Mutating a nanobody against DNA primase

The target is DNA primase from Bacillota: MKHTQAAEIIDNFESTFADKRPIPETLELIWLKKAVSRFSVELKPLVFDEEILEFDTELSPYEIDILAEFMKQLYQERQVSFINKHMSVETKDISIDKYNGGKKAVKAELDYITNKTNDMINKQKALSQV

The starting nanobody, numbered sequentially along its chain: QVQLQESGGGLVQPGGSLRLSCAASGDLSGIEEVGWYRQAPGHQRELVAVKSFSGRRLYTESVKGRFTISRDNARKMVYLQMNSLKPEDTAVYYCNALKEGSDTRSFADEDYWGQGTQVTVSS

Predicted starting complex, target first:
């Protein structure tokens, strides 16, 4: 039996960016662990070994896609959080380098990803009930 | 734990330049934001510059075009290049790092602060 590797989810997550964004690997690992925790609560328990960076079983391609999409949601939440954290300062003489027009777009992308993850969860639940 | 140590402060004449350095050590995994804040006597600590994990940079308006935040991952350093310094830039400058919480059941982030470095702009 194959053991799905952390890199399979992380590579999937990274492939969703048109530009090469070198996100710190340590941050990606934290997001993967949070994605696994969410998956375990909403779908089924997963066993992930953080020392060797592998699951105890082979995950389906769709399960890998779900984990990668959870990671993308975490990524986008941090982008929204950064903007929101500094918003009151921005309205009082703070300027964002090349970012002033992007707040609505960043939030809209989070809404899209959130809806997509919910749809994927519901589809996975329907498949598991048969 | 993250430890932050600032250096590079000092006395400078108006119009001069300084480069502040912040050496980071300890467990640096999961740092999602680095920044510089300052506090003048009788004032609250205020944001000067911040850089997100995705490279987005934000500056308080009074320093825009004069200050630049940068990060050297290989040396584990955060810098603040301060040009065209003015007397109102006089303050204690603090390095800050925001670390993603490692508890998988929460988004609780952890702030870490240096002890500060004094910048004084006067003739």

Every structure here, and every gain, loss or tie, is computed rather than measured.

The first candidate makes Gly30Asp in CDR1 and Ser52Lys, Phe53Ile and Tyr59Phe in CDR2. Gly30 and Tyr59 form backbone hydrogen bonds to target Thr26 and Ser95, Ser52 touches target Phe82, and Phe53 nestles among target Leu27, Trp31, Tyr75 and Arg78. The predicted result is a large setback. No reliable pose emerges, though isoleucine may fill the ring's pocket poorly.

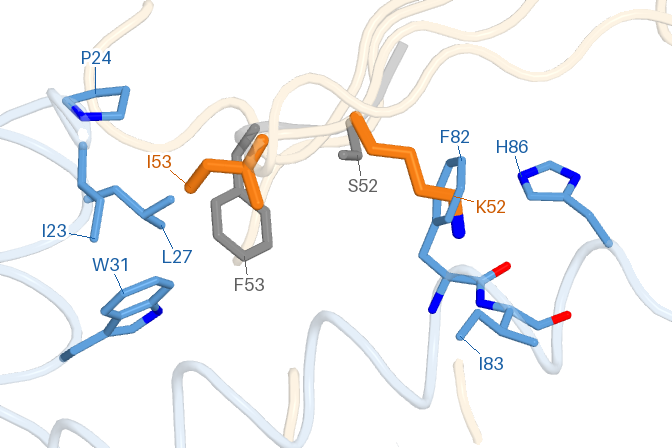
Phe53Ile and Ser52Lys overlaid on the earlier pose near target Trp31 and Phe82, with old side chains gray, new ones orange and target residues blue. Dashes in these pictures mark polar contacts in a single prediction; the text follows the consensus of the predictions, so the two can differ.

The starting design, still the current lead, next receives Phe53Val and Leu58Ile. Leu58, also in CDR2, rests against target Phe82, His86, Ile94 and Ile96. With this pair, the model suggests, the binder may well bind much less avidly. Its placement is uncertain. Both replacements stay hydrophobic, so size and branching probably matter.

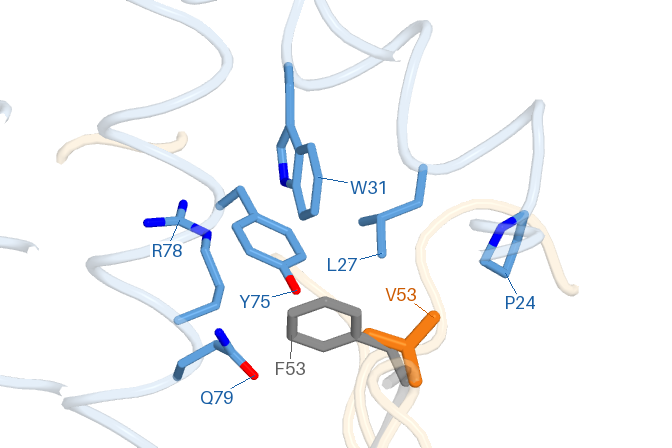
Phe53Val overlaid on the earlier pose, among target Leu27, Trp31 and Tyr75.

Ser29Lys, Val50Ile, Arg56Glu and Phe107Leu span all three CDRs. Ser29 touches target Thr26, Val50 and Arg56 meet target Phe82, and Phe107 lies against target Lys34. The set weakens predicted binding. Without a dependable pose, the cause remains open.

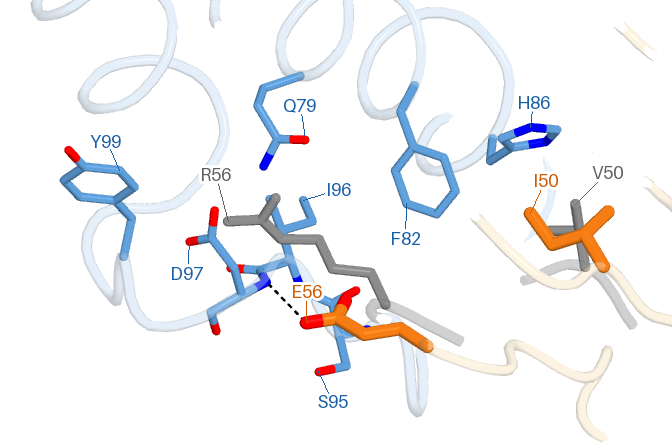
Arg56Glu and Val50Ile near target Gln79, Phe82 and His86.

Ser29Asp comes with Ser54Arg, at a serine hydrogen-bonded to target Gln79, and Leu98Asn, at a CDR3 leucine that grazes target Lys85. In sum, the prediction is a large setback. The pose is unresolved, but an arginine near target Arg78 could suffer charge repulsion.

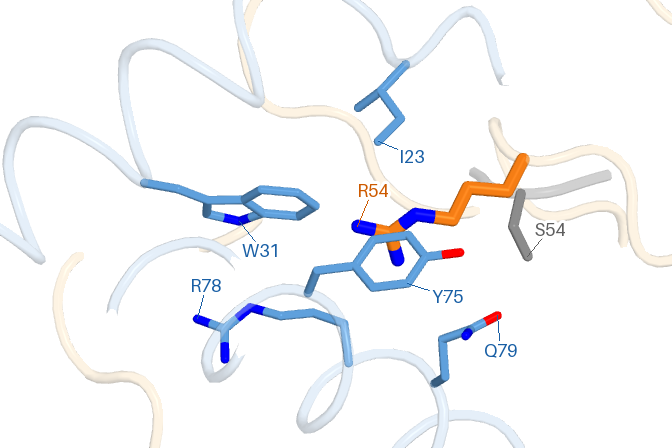
Ser54Arg overlaid on the earlier pose, near target Arg78 and Gln79.

Gly30Ser, Phe53Met and Leu98Arg alter the glycine at target Thr26, the pocket ring and the leucine near target Lys85. With these, the binder is expected to hold far less tightly. No trustworthy pose is found. Flexible methionine may be a poor substitute for a flat ring.

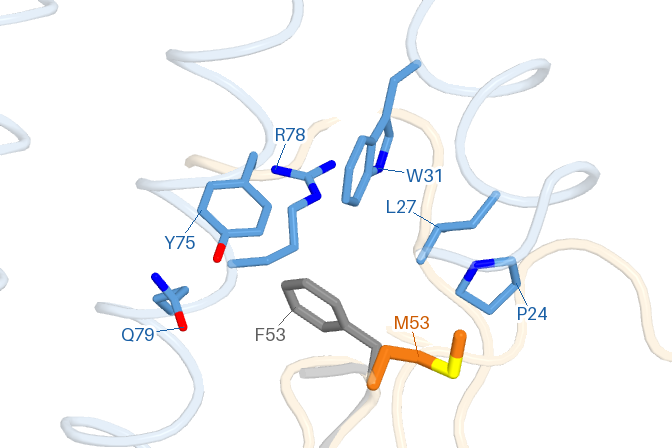
Phe53Met overlaid on the earlier pose, among target Leu27, Trp31 and Tyr75.

Phe53Trp and Arg56Met revisit the pocket and the contact with target Phe82, while Ser106Trp replaces a CDR3 residue that brushes target Lys34. Together they leave predicted binding about unchanged, and the current lead stands. Trp53 keeps the pocket contacts and adds target Gln79, Met56 spreads to target Ile83, Ile96 and Tyr99, and Trp106 remains marginal. The pocket seems to accept a larger aromatic, but extra contacts bring no net gain.

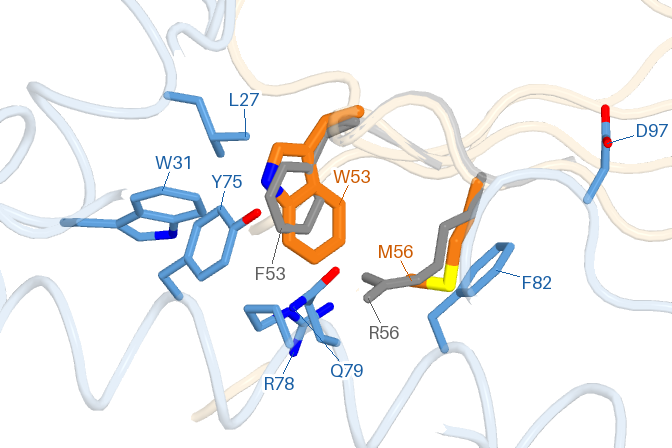
Phe53Trp and Arg56Met with target Trp31, Tyr75, Gln79 and Phe82.

Glu33Arg is paired with Phe53Tyr. Glu33, in CDR1, touches target Phe82, forms a salt bridge with target Lys85 and hydrogen-bonds to target His86. The computed verdict is a large setback. No pose is convincing. Tyrosine preserves the ring, so the likelier cause is a positive charge facing the lysine.

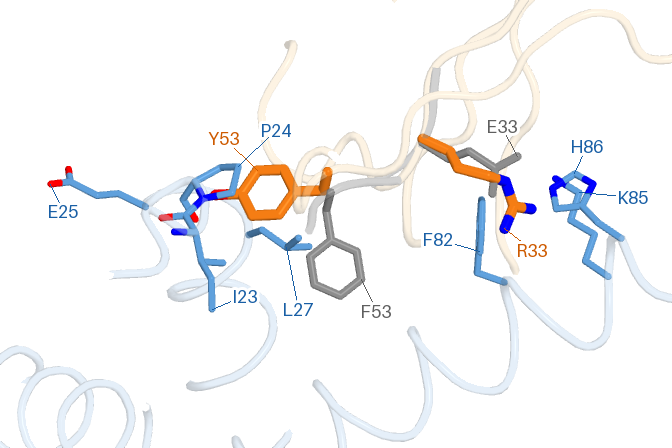
Phe53Tyr and Glu33Arg overlaid on the earlier pose, near target Leu27, Lys85 and His86.

Ile31Phe, Arg56His, Leu58Tyr and Thr104Arg all introduce rings or bulk. Ile31 skims target Leu27, Arg56 and Leu58 flank target Phe82, and Thr104 touches target Lys33. So altered, the binder may well bind much less avidly in the model. Its pose is unreliable, leaving crowding around target Phe82 as only a conjecture.

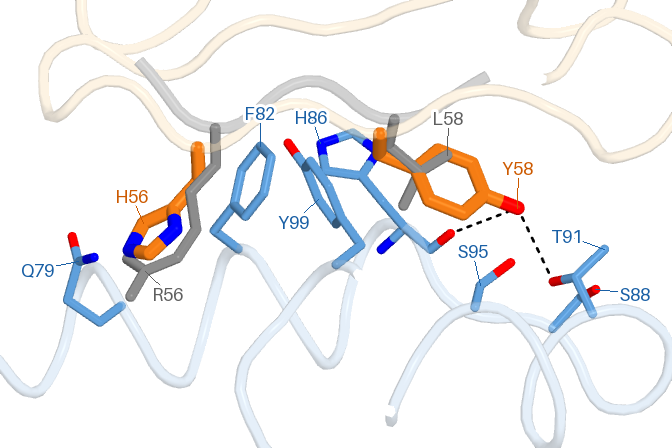
Leu58Tyr and Arg56His near target Phe82, His86 and Ser95.

Ser54Asp changes the hydrogen-bond partner of target Gln79, and Ser102Asp changes a CDR3 residue with no steady contact. The pair strengthens predicted binding and becomes the current lead. Asp54 only brushes target Pro22, Tyr75 and Gln79, Asp102 meets target Ile30, and Phe53 gains target Ile23 and Pro24. Added negative charge may suit this lysine- and arginine-rich surface, although neither aspartate forms a salt bridge here.

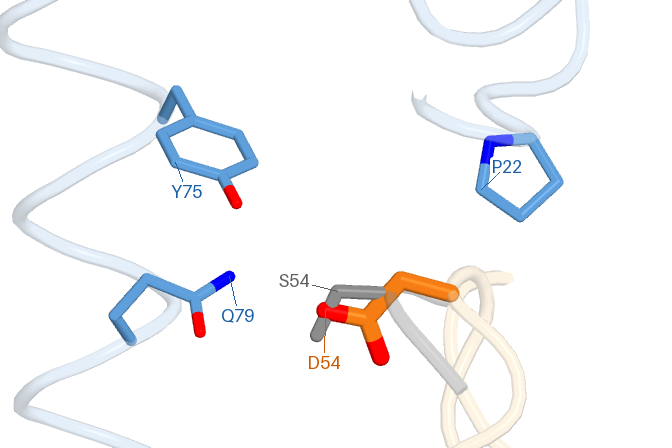
Ser54Asp beside target Pro22, Tyr75 and Gln79.

Glu33Leu, Arg56Met and Glu100Gln each remove a charge. Glu33 pairs with target Lys85, Arg56 now hydrogen-bonds to target Gln79, and Glu100 in CDR3 bridges target Lys34 and Arg78 while hydrogen-bonding to target Trp31. The predicted outcome is a large setback, with no settled pose. Methionine at 56 was tolerated earlier, so suspicion falls on the lost carboxylates.

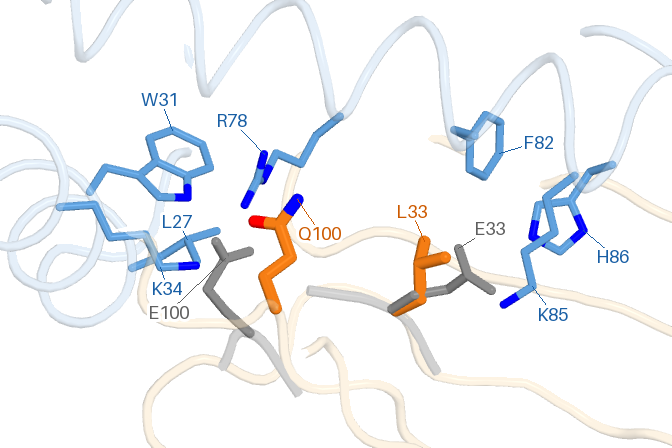
Glu100Gln and Glu33Leu overlaid on the earlier pose, near target Lys34, Arg78 and Lys85.

Phe53Ala, Asp54Gly, Leu58Tyr and Asp102Ala replace the pocket ring, both new aspartates and the leucine against target Phe82. With these mutations, far weaker binding is expected. The binder cannot be placed with confidence. Emptying the pocket is a plausible cause, confounded by the other changes.

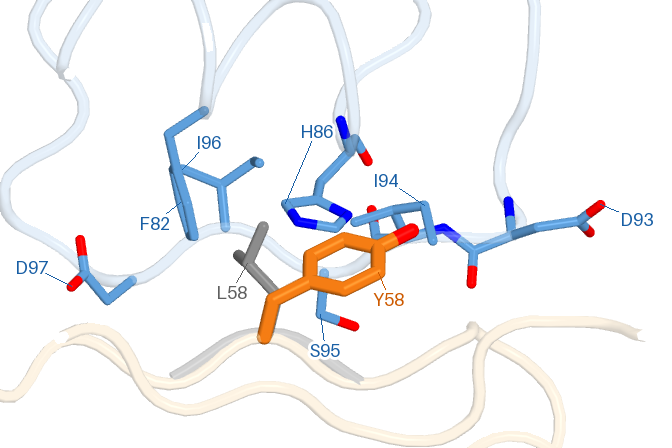
Leu58Tyr overlaid on the earlier pose, near target Phe82, His86 and Ile96.

Gly30Asp, Asp54Ala, Arg56Gln and Leu58Ile act at the contacts with target Thr26, Tyr75, Gln79 and Phe82. The combination weakens modelled binding. Asp30 touches target Thr26 without the backbone hydrogen bond, Ala54 leans on target Tyr75, and Gln56 loses the bond to target Gln79. Ile58 no longer reaches target Ile94 or Ile96, suggesting that leucine's shape fits better.

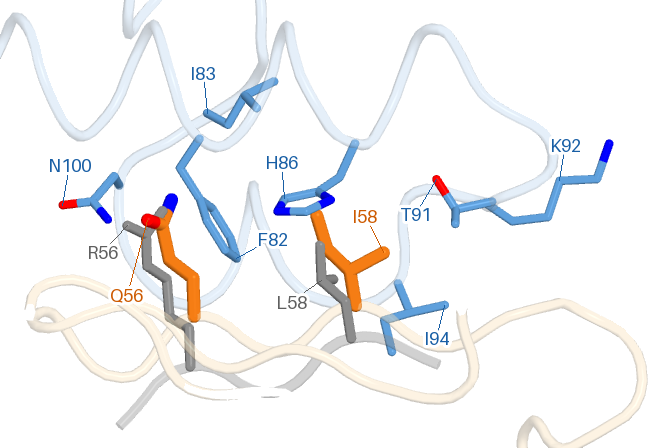
Leu58Ile and Arg56Gln near target Phe82, His86 and Ile94.

The next candidate carries Ser52Asn, Arg56Ile, Asp103Thr and Thr104Pro. Ser52 and Arg56 border target Phe82, Asp103 has no steady partner, and Thr104 now touches target Ser37. The prediction is a large improvement, and this becomes the current lead. Asn52 takes over hydrogen bonding to target Gln79, Ile56 lies against target Phe82 and Tyr99, and Thr103 and Pro104 make only glancing contact. Binder Glu32 and Asp54 gain salt bridges to target Arg78 and Arg21. Better matching of polar and nonpolar partners may explain the gain, and proline may stiffen CDR3, but no mutation is isolated.

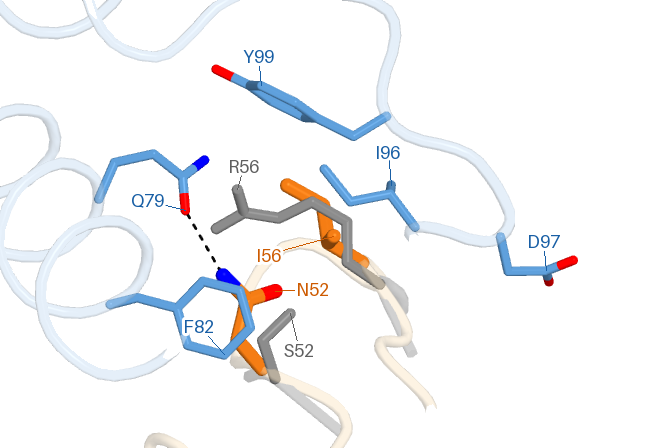
Arg56Ile and Ser52Asn with target Gln79, Phe82 and Tyr99.

Glu33Asp shortens the partner of target Lys85 and His86, Asn52Ser reverts the partner of target Gln79, and Arg57Ile replaces a CDR2 residue now held to target Asp97 by a salt bridge and backbone hydrogen bonding. With them, the computed binder may well bind less avidly. All these polar links vanish. Asp33 retains only target Phe82, implying that reach matters as well as charge.

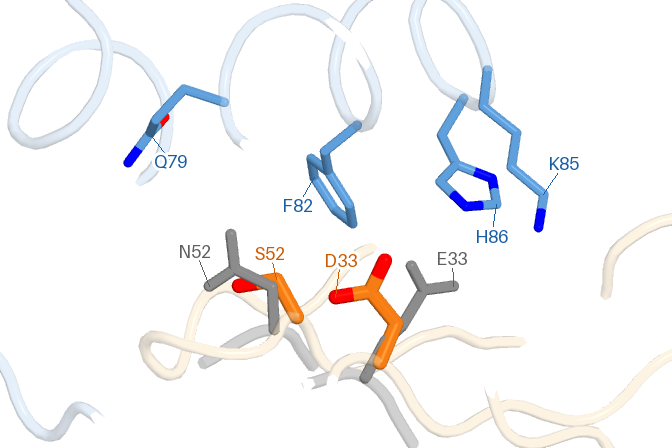
Glu33Asp and Asn52Ser near target Gln79, Lys85 and His86.

Asn52Met, Glu100Leu and Asp102Tyr replace residues that engage, respectively, target Gln79, target Trp31, Lys34 and Arg78, and target Ile30. They greatly weaken predicted binding. Met52 touches target Arg78 and Phe82, Leu100 keeps only target Lys34, and Tyr102 lies along target Lys33 and Lys34. Nonpolar contact apparently cannot repay the lost hydrogen bonds and salt bridges.

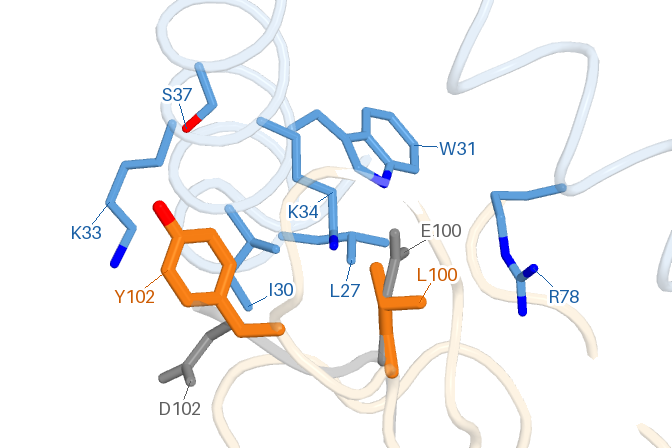
Glu100Leu and Asp102Tyr near target Trp31, Lys33, Lys34 and Arg78.

Glu32Ile, Asp54Phe, Arg57Ile and Arg105Leu trade charges for hydrophobic groups. The first three positions form salt bridges with target Arg78, Arg21 and Asp97, while Arg105 has no steady contact. The computed result is a setback. The bridges disappear, as do the hydrogen bonds from position 54 to target Tyr75 and Gln79. Leu105 finds target Ser37 and Val41, seemingly too little compensation.

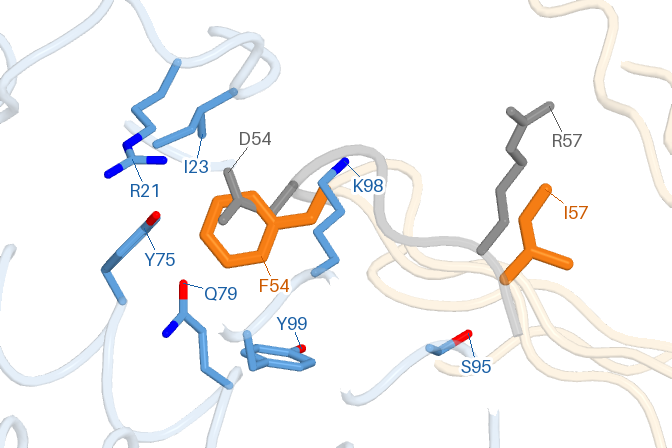
Asp54Phe and Arg57Ile near target Arg21, Tyr75, Gln79 and Ser95.

Ser29Arg, Phe53Tyr and Leu98Val alter the contact with target Thr26, the pocket ring and the light touch on target Lys85. With these, the binder is predicted to bind much as before, so the current lead is kept. Tyr53 occupies the pocket and hydrogen-bonds to the backbone of target Tyr75 and Gln79, while the other two keep their partners. This tolerance points to Glu33Arg as the main trouble in the earlier tyrosine candidate.

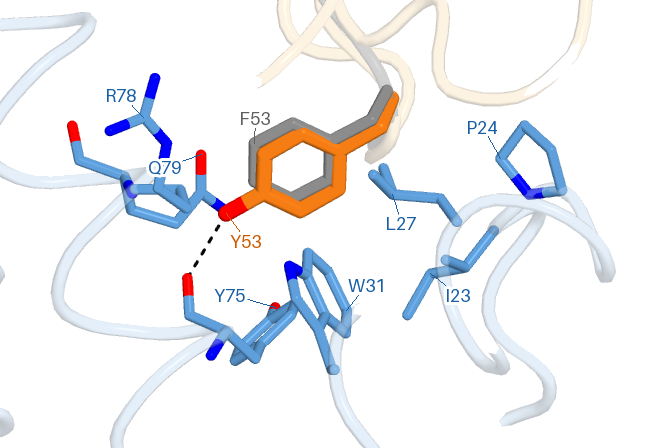
Phe53Tyr among target Leu27, Trp31, Tyr75 and Gln79.

Ile31Leu, Glu32Ile and Gly101Leu follow. Ile31 now has no steady contact, Glu32 touches target Leu27 and pairs with target Arg78, and the Gly101 backbone hydrogen-bonds to target Lys34. The mutations strengthen predicted binding and are carried forward. Leu31 grazes target Leu27, Ile32 rests against target Leu27 and Arg78, Leu101 keeps the backbone bond, and Asp102 gains a salt bridge to target Lys33. The bridge from position 32 seems dispensable, perhaps because Glu100 still pairs with the arginine. Glu32Ile also appeared in a setback, so it cannot be credited alone.

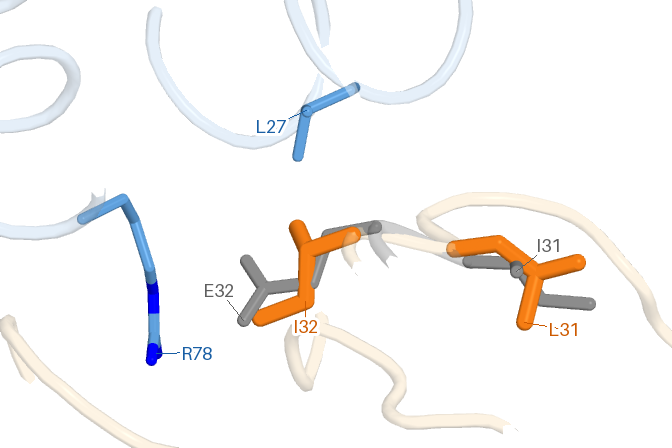
Glu32Ile and Ile31Leu beside target Leu27 and Arg78.

This candidate is the best overall, with a confidently modelled interface and far stronger predicted binding than the start. It carries Ile31Leu, Glu32Ile, Ser52Asn, Ser54Asp, Arg56Ile, Gly101Leu, Ser102Asp, Asp103Thr and Thr104Pro: QVQLQESGGGLVQPGGSLRLSCAASGDLSGLIEVGWYRQAPGHQRELVAVKNFDGIRLYTESVKGRFTISRDNARKMVYLQMNSLKPEDTAVYYCNALKELDTPRSFADEDYWGQGTQVTVSS

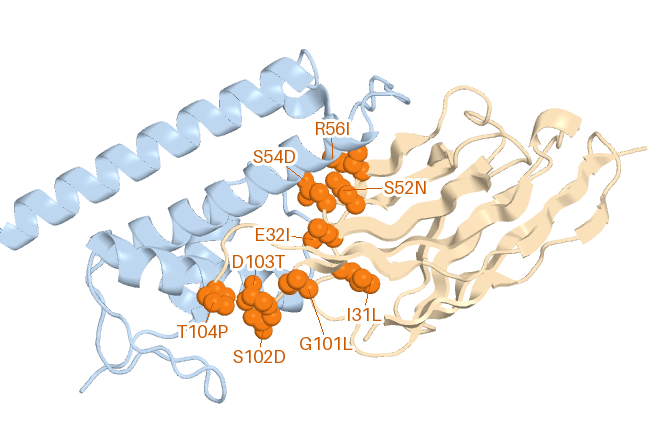
The final complex, with the target pale blue, the binder pale orange and mutated side chains as orange spheres.

The predictions favor an aromatic residue at binder position 53, in the pocket formed by target Leu27, Trp31, Tyr75 and Arg78. Phenylalanine is retained, and tryptophan and tyrosine appear tolerated. Around target Phe82, they favor a nonpolar patch of Val50, Ile56 and Leu58, with Asn52 hydrogen-bonding to target Gln79.

They also favor acidic side chains facing the target's positive charges: Glu33 for target Lys85, Glu100 for target Lys34 and Arg78, Asp54 for target Arg21, and Asp102 for target Lys33. Position 32 can be hydrophobic beside target Leu27. Although every mutation was tried in company, the pattern argues against a nonaromatic residue at 53, isoleucine or tyrosine at 58, shortening or reversing the charge at 33, and neutralizing 33, 54 or 100.